# Side-chain swaps in a minibinder against an HRDC domain-containing protein

The target is an HRDC domain-containing protein from Teredinibacter turnerae, possibly a single domain of it. Its site spans strands, helices and loops, mixing nonpolar surface with polar and charged groups.

Target sequence: MKYPFFTIPALNPVAAQSELNGFLSQKRICHVDREFVAAGEGSFWSFCIGWLDGQGPLLTNPTSSNKRVDYKEVLNEEDFAFYTQLREWRKSIAQRDGTRPYNVFTNEQLAAIVQQKINNRSALRSIEGIGHTRVEKYGEAVLVECKRILQAGSDEANAN

Starting minibinder, 64 residues: NSDYYYSAEELISPGYFIDHFRKQGLKDYDLAYRIAKSYLESGIISKEEYEDLKREIDEIRAAQ

Predicted complex (target, then binder):
Amino acid sequence: MKYPFFTIPALNPVAAQSELNGFLSQKRICHVDREFVAAGEGSFWSFCIGWLDGQGPLLTNPTSSNKRVDYKEVLNEEDFAFYTQLREWRKSIAQRDGTRPYNVFTNEQLAAIVQQKINNRSALRSIEGIGHTRVEKYGEAVLVECKRILQAGSDEANAN
Amino acid sequence: NSDYYYSAEELISPGYFIDHFRKQGLKDYDLAYRIAKSYLESGIISKEEYEDLKREIDEIRAAQ
Repeated sequence: MKYPFFTIPALNPVAAQSELNGFLSQKRICHVDREFVAAGEGSFWSFCIGWLDGQGPLLTNPTSSNKRVDYKEVLNEEDFAFYTQLREWRKSIAQRDGTRPYNVFTNEQLAAIVQQKINNRSALRSIEGIGHTRVEKYGEAVLVECKRILQAGSDEANAN
Repeated sequence: NSDYYYSAEELISPGYFIDHFRKQGLKDYDLAYRIAKSYLESGIISKEEYEDLKREIDEIRAAQ
């Protein structure tokens, strides 16, 4: 497990974004620590990113096909299925609104919605990075979708 | 087109820096608006999202 650090300047992020995207696309990411550092015009994001090299001694057969390791290891099987359905819902909302999925909710925020069993707007607001505007725009829709997913799961359980 | 991969744009989503300012306080409001504008110009957020982000900064100012 390796933990490189990355920074992205807040006022001129483009070059650092491109470098980080290059790294993220090539590695199995399993951990992200994020911090915003307020330093006036020098303000920046600091990241500590944990990743798995595929050559570790724990792998007698080093081939890995599990691109979803982060959330499969964090979420139990039922919660991961729920999370996956919320990701599909998010994709449809983003397509409808002509926006990117992360501008609806990030992967971390969707995972938190599932793990914390969010069922109201006040609780949704408590999740890191979900502010008043996000709740006004997408809050009711995501709560309705959560209820739909839970109801569908209940119907399957009743079918035995 | 995988929604399961991290991207730099996702990791620096505006909600995260707004949450920082709500928790730590915000004294340099001009800087906050400039960061929001930097996000728009860098393509991290849309024009609609930029207006929303400015409203969030306005809300923080009003609460202090």

All structures and binding effects here are computed, and none has been tested experimentally. Each trial makes one or more swaps in the template, the best design so far. Swaps always refer to binder residues.

## The second and fourth helices

Q: Trial 1 is Y4S/Y16F. Binder Y4 grazes target R68 and Y83, while Y16 lies against target R34, W45, T106, E128 and G129 and hydrogen-bonds to T106 and E108. Can these swaps be made without losing binding?

A: No, predicted binding drops, and the template stays. The variant cannot be placed reliably. Phenylalanine lacks tyrosine's hydrogen-bonding hydroxyl, a plausible cost, but Y4S could equally be responsible.

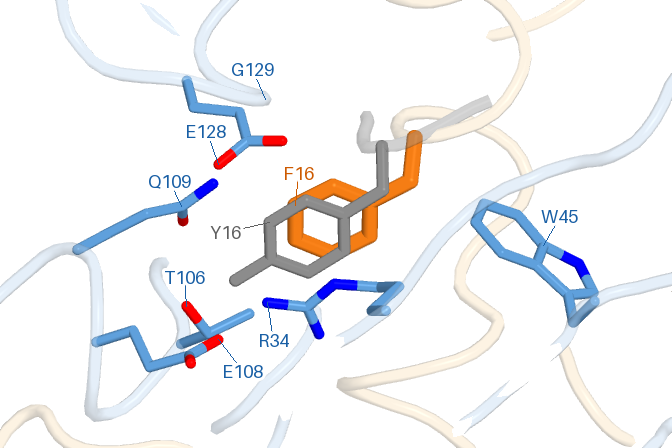
Y16F overlaid on the template's pose, with the old side chain gray, the new one orange, and target residues including R34, W45, T106 and E108 blue. Here and below, any dashes link polar atoms that lie close in one sampled model; the text follows the consensus of the predictions, so the two can differ.

Q: Trial 2 is R55K, at a fourth-helix position with no lasting target contact. Would it hurt binding?

A: No, it is predicted to have no real effect, and the template stays. K55 only brushes target T133. Exchanging positive side chains at the rim probably changes little.

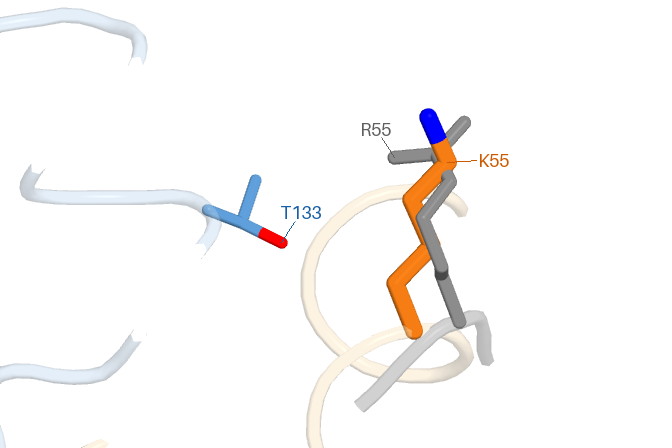
R55K beside target T133.

## The third helix and the N-terminal loop

Q: Trial 3 is S42Y. Binder S42, in the third helix, rests on target P13. Is this bad news for binding?

A: No, the prediction is good news, and S42Y joins the template. Y42 hydrogen-bonds to target N12 and covers N12, P13 and V14. Elsewhere, binder D19 gains a hydrogen bond to the target G129 backbone. The larger side chain probably buries nonpolar surface that serine left exposed.

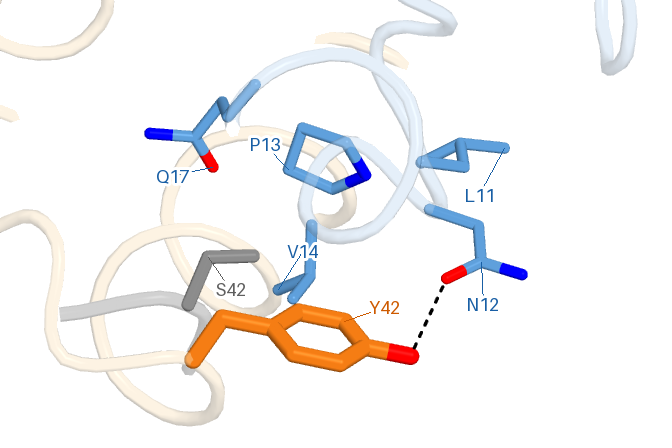
S42Y with target N12, P13 and V14.

Q: Trial 4 is Y4S/D19E. Binder Y4 now leans on target V69, and D19, in the second helix, bonds to the target G129 backbone. Does the pair reduce binding?

A: Yes, modelled binding falls, so neither swap is kept. S4 merely skims target R87. E19 loses the backbone bond and sits near the like charge of target E128, while binder E10 loses its bond to target N107. Lost aromatic packing and charge repulsion are both possible causes.

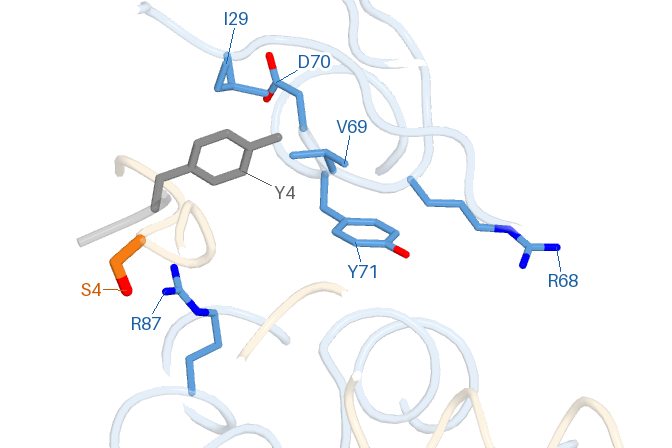
Y4S with target V69, Y71 and R87.

## Across the helical face

Q: Trial 5 is A8I/E49A. Binder A8, in the first helix, nestles against target Q17 and L20, its backbone bonded to N21. Binder E49, in the fourth, hydrogen-bonds to target T99 and N103. Can both be swapped without sacrificing binding?

A: No, binding is expected to drop, and the template stands. Binder I8 keeps the backbone bond and reaches target I8, but neighboring binder E9 loses its hydrogen bonds to target Q17 and N21. A49 hardly meets target N103. The branched isoleucine may crowd the first helix, though this trial does not isolate it.

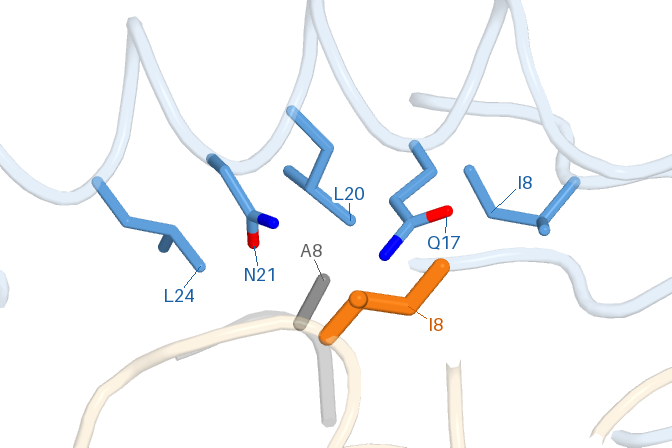
A8I with target I8, Q17, L20 and N21.

Q: Trial 6 is L31Q/R34Y, both in the third helix. Binder L31 touches target L11 and G40, while binder R34 touches target L11 and forms a salt bridge with E41. Would the swaps hurt binding?

A: Yes, they are predicted to hurt badly and are discarded. No dependable pose emerges. Giving up a nonpolar contact and a charge pair together may loosen this end of the helix.

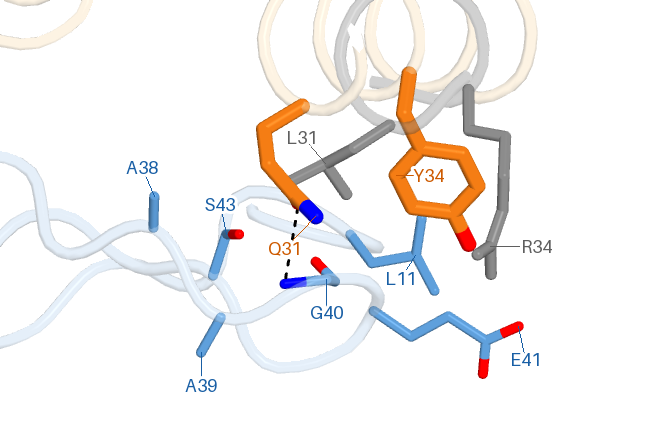
L31Q/R34Y with target L11, G40 and E41.

Q: Trial 7 is Y4H/Y16N. Binder Y4 rests on target V69, and Y16 sits among target R34, W45, E128 and G129, hydrogen-bonded to T106. Is the pair bad news for binding?

A: Yes, the prediction is very bad news, and the template is unchanged. The complex is too uncertain to show new contacts. Asparagine is probably too short and polar to replace the ring at position 16, although Y4H may contribute.

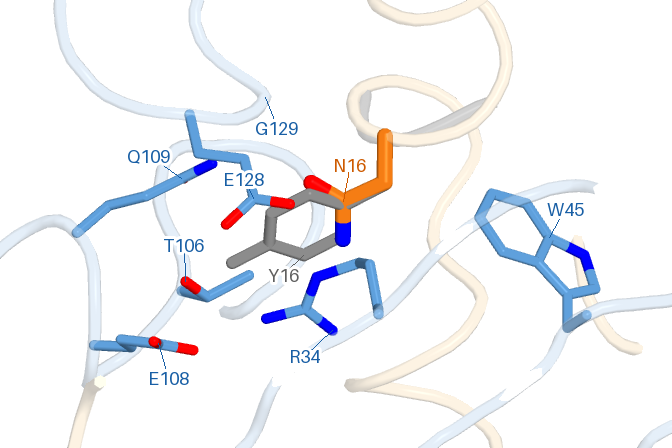
Y16N overlaid on the template's pose, with target R34, W45, T106 and E128.

Q: Trial 8 is E10I/L11K, in the first helix. Binder E10 contacts target Y102 and T106 and bonds to the N107 backbone. Binder L11 fits against target L24, V32 and F47, its backbone bonded to target R34. Do these swaps reduce binding?

A: Yes, computed binding falls sharply, and both are dropped. There is no trustworthy pose. Placing lysine's charge in a hydrophobic patch is probably costly, and isoleucine cannot make glutamate's side-chain hydrogen bond.

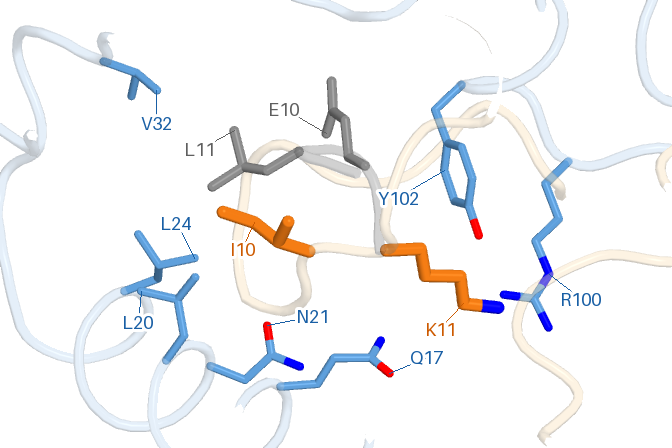
E10I/L11K overlaid on the template's pose, with target L24, V32 and Y102.

Q: Trial 9 repeats Y4S/Y16F on the template carrying Y42. Binder Y4 contacts target V69, while Y16 bonds to target T106 and touches R34, W45, E128 and G129. Can the pair be made here without losing binding?

A: No, predicted binding drops again, and the template stays. F16 retains target R34 and W45 but loses T106, E128 and G129. S4 makes only glancing contacts, and binder Y6 and E10 lose hydrogen bonds to target Y71 and N107, respectively. The hydroxyl may hold the ring in place, but Y4S, also present in trial 4, could explain the drop.

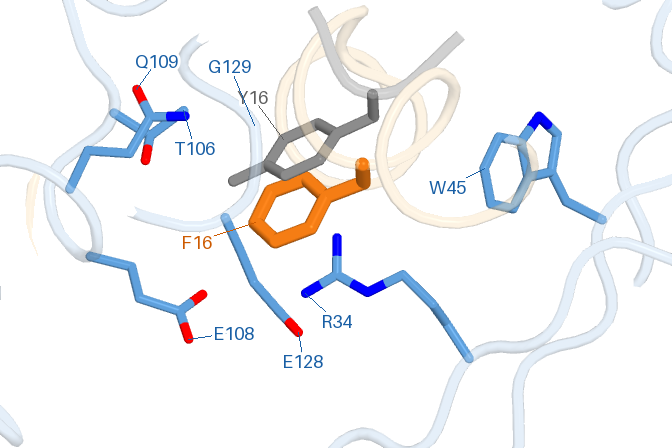
Y16F with target R34, W45, T106 and G129.

## The N-terminal loop and the rim

Q: Trial 10 is D3L/G25N. Binder D3 forms a salt bridge with target R87, while G25, in the loop after the second helix, has no stable partner. Would these swaps hurt binding?

A: No, they are predicted to help greatly, and both enter the template. L3 settles against target L75 and Y83, its backbone hydrogen-bonded to Y83, and the binder Y5 backbone gains a bond to target N107. N25 still has no stable target contact. A hydrophobic anchor for the N-terminal loop is the likelier explanation, though N25 could affect the binder's shape.

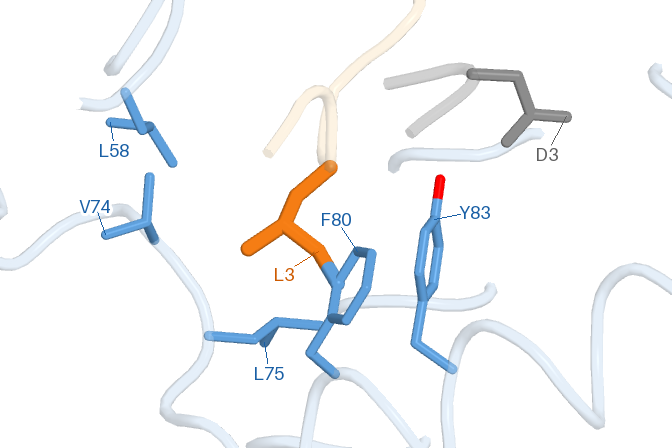
D3L, with the old binder overlaid on the new pose, beside target V74, L75, F80 and Y83.

Q: Trial 11 is L3S/E49V. Binder L3 lies against target L75 and Y83, and E49 hydrogen-bonds to target T99 and N103. Is this bad news for binding?

A: Yes, the predicted loss is large, and the template is retained. S3 has no lasting contact, the binder shifts, and its Y5 loses the bond to target N107. V49 touches target N103 and R134 without hydrogen bonding. This fits a nonpolar anchor at position 3, but E49V may share the cost.

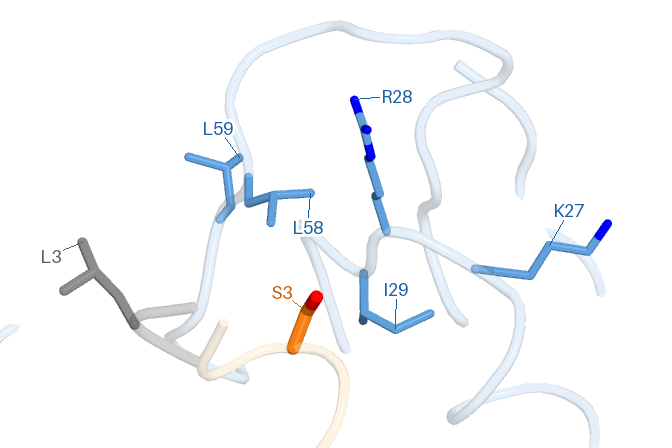
L3S, with the old binder overlaid on the new pose, near target K27, R28 and I29.

Q: Trial 12 is D19H/Y42I. Binder D19 bonds to the target G129 backbone, while Y42 bonds to target N12 and covers P13 and V14. Does the pair reduce binding?

A: No, modelled binding holds about level, and the template stays. H19 rests against target E128 and G129, and I42 still covers target P13 and V14. Neither keeps its hydrogen bond, suggesting that nonpolar coverage is what matters at position 42, unless the swaps offset each other.

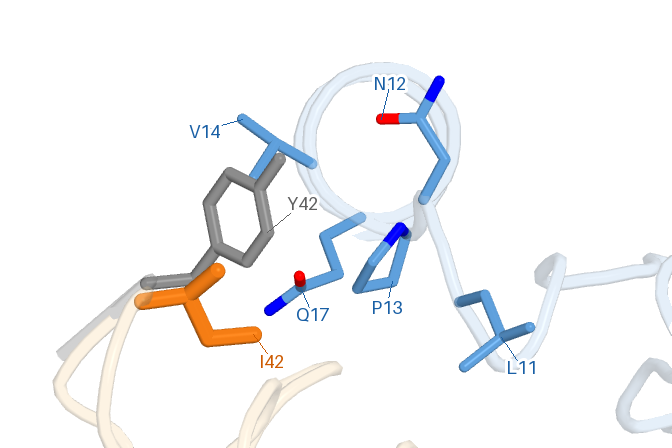
Y42I with target N12, P13 and V14.

## The central helices and the adjoining loop

Q: Trial 13 is G15L/I35L. Binder G15, in the second helix, lightly brushes target G129 and R134. Binder I35, in the third, sits against target A10, L11 and F36. Can both become leucine without losing binding?

A: No, binding is expected to fall steeply, and neither is kept. With no reliable pose, contacts cannot explain the result. There may be no room for a side chain at position 15, or leucine's different branching may fit poorly at 35.

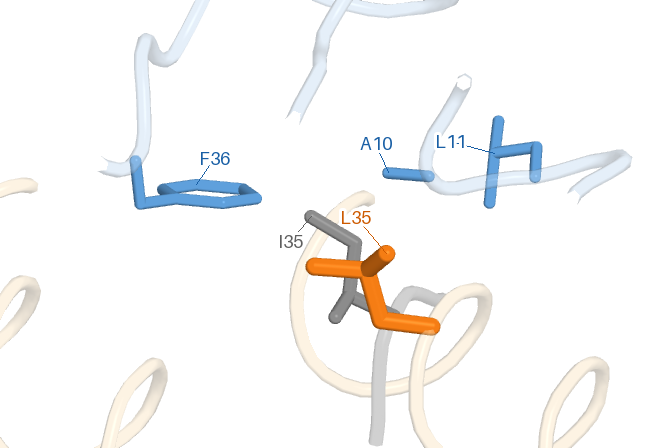
I35L with target A10, L11 and F36.

Q: Trial 14 is R22E/L31Y. Binder R22, in the second helix, has no persistent target contact, and L31 rests on target G40. Would the swaps hurt binding?

A: Yes, they are predicted to hurt greatly, so the template stands. Y31 reaches target G40 and E41, while E22 finds no partner. The binder moves, and its Y5 and E10 lose interactions with target N107. The bulky ring may push the binder out of place, though the charge reversal could also matter.

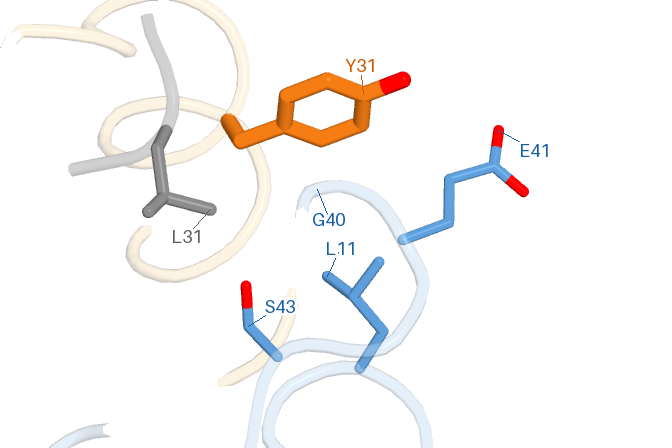
L31Y with target L11, G40 and E41.

Q: Trial 15 is I44Q/E49A. Binder I44, in the loop after the third helix, touches target Y102, and its backbone bonds to Y102 and N103. Binder E49 bonds to target T99 and N103. Is the pair bad news for binding?

A: No, predicted binding improves, and both swaps join the template. Q44 keeps the backbone bond to target Y102 and adds a hydrogen bond to Q17, while A49 has no regular contact. An amide plausibly suits this polar spot, and E49's bonds appear dispensable here, but neither swap is tested alone.

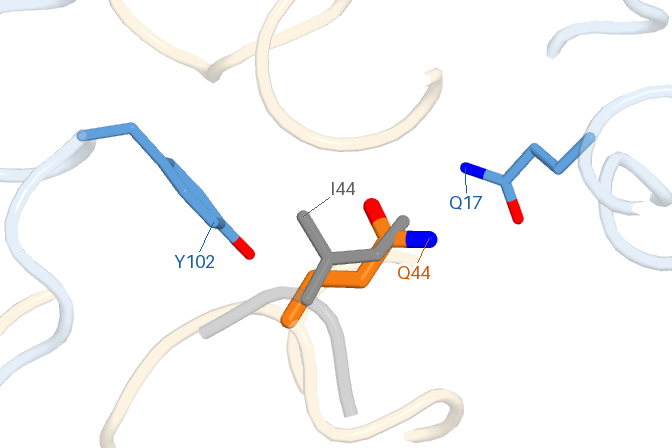
I44Q with target Q17 and Y102.

Q: Trial 16 is Y16G/E59A. Binder Y16 lies against target R34, E128 and G129 and bonds to T106. Binder E59, in the fourth helix, has no settled target contact. Do the swaps reduce binding?

A: Yes, computed binding falls a long way, and the template stays. No credible pose is found. Y16G is the likelier cause, since glycine removes the whole side chain and tends to destabilize helices.

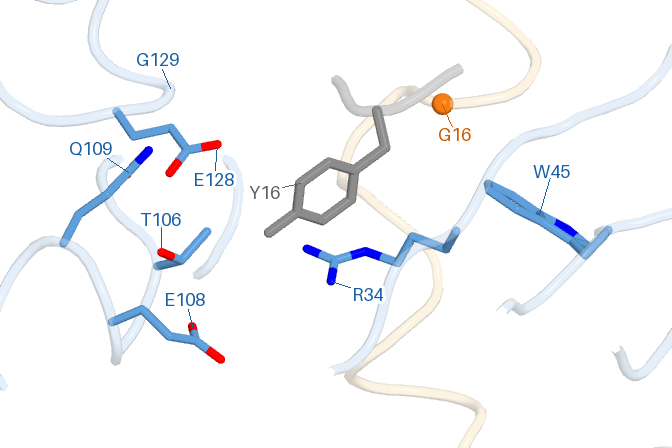
Y16G with target R34, T106, E128 and G129.

Q: Trial 17 is Y16W/Y39W. Binder Y16 bonds to target T106 amid R34, E128 and G129, while binder Y39, in the third helix, just grazes target W45. Can both rings be enlarged without losing binding?

A: No, predicted binding drops sharply, and neither swap is kept. W16 contacts target R34, E35 and W45 and hydrogen-bonds to E128 and, backbone to backbone, G129, but loses T106. W39 still only grazes target W45. Binder L3 and Y5 lose their backbone bonds to target Y83 and N107. Accommodating larger rings may disturb the N-terminal anchor, outweighing the new local contacts.

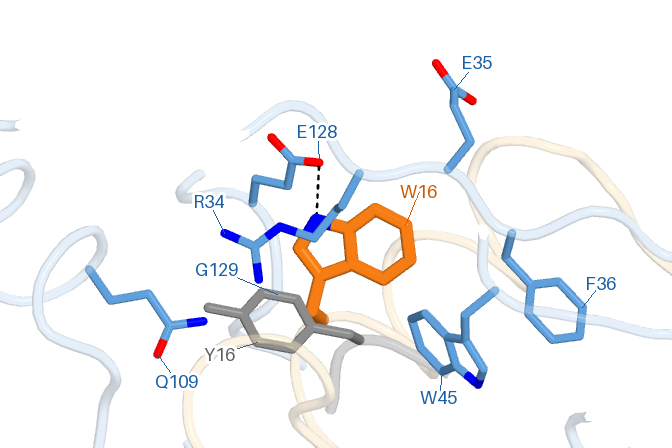
Y16W with target R34, E35, W45 and E128.

## The whole interface

The best design is the template from trial 15. It carries D3L/G25N/S42Y/I44Q/E49A, has a confidently modelled interface, and is predicted to bind far better than the start.

Final sequence: NSLYYYSAEELISPGYFIDHFRKQNLKDYDLAYRIAKSYLEYGQISKEAYEDLKREIDEIRAAQ

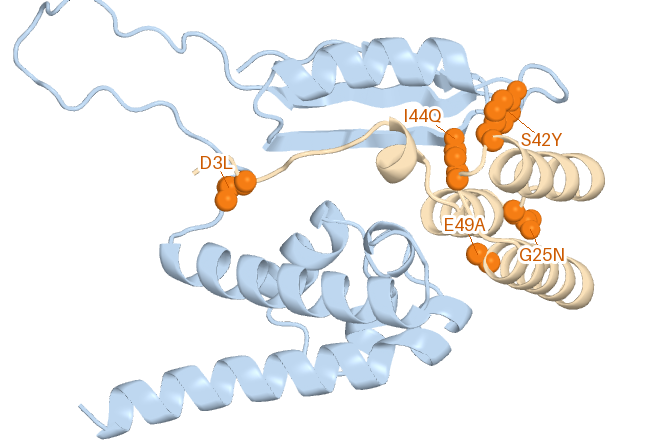
The final complex, with the target pale blue, the binder pale orange and the side chains that differ from the start as orange spheres.

The predictions favor a nonpolar center, with binder L11, I12, F17 and I35 covering the surface around target V32, F36, W45 and F47. Beside it, they favor tyrosine at binder position 16, which combines packing with a bond to target T106. Every replacement there fared worse, though each came with another swap.

Around that center, the favored binder has leucine at 3 for the patch near target V74, F80 and Y83, and a sizable hydrophobic or aromatic side chain at 42 over target P13 and V14. It also supplies polar partners: Q44 for target Q17, E9 for target N21, E10 for target N107, and R34 for target E41. Binder position 55 tolerates lysine, and 49 can be alanine alongside Q44.

With the caution that paired swaps require, the predictions argue against a charge at binder position 11, added bulk at 8, 15 or 31, serine at 3 or 4, and changes that dislodge the N-terminal loop from target Y83 and N107.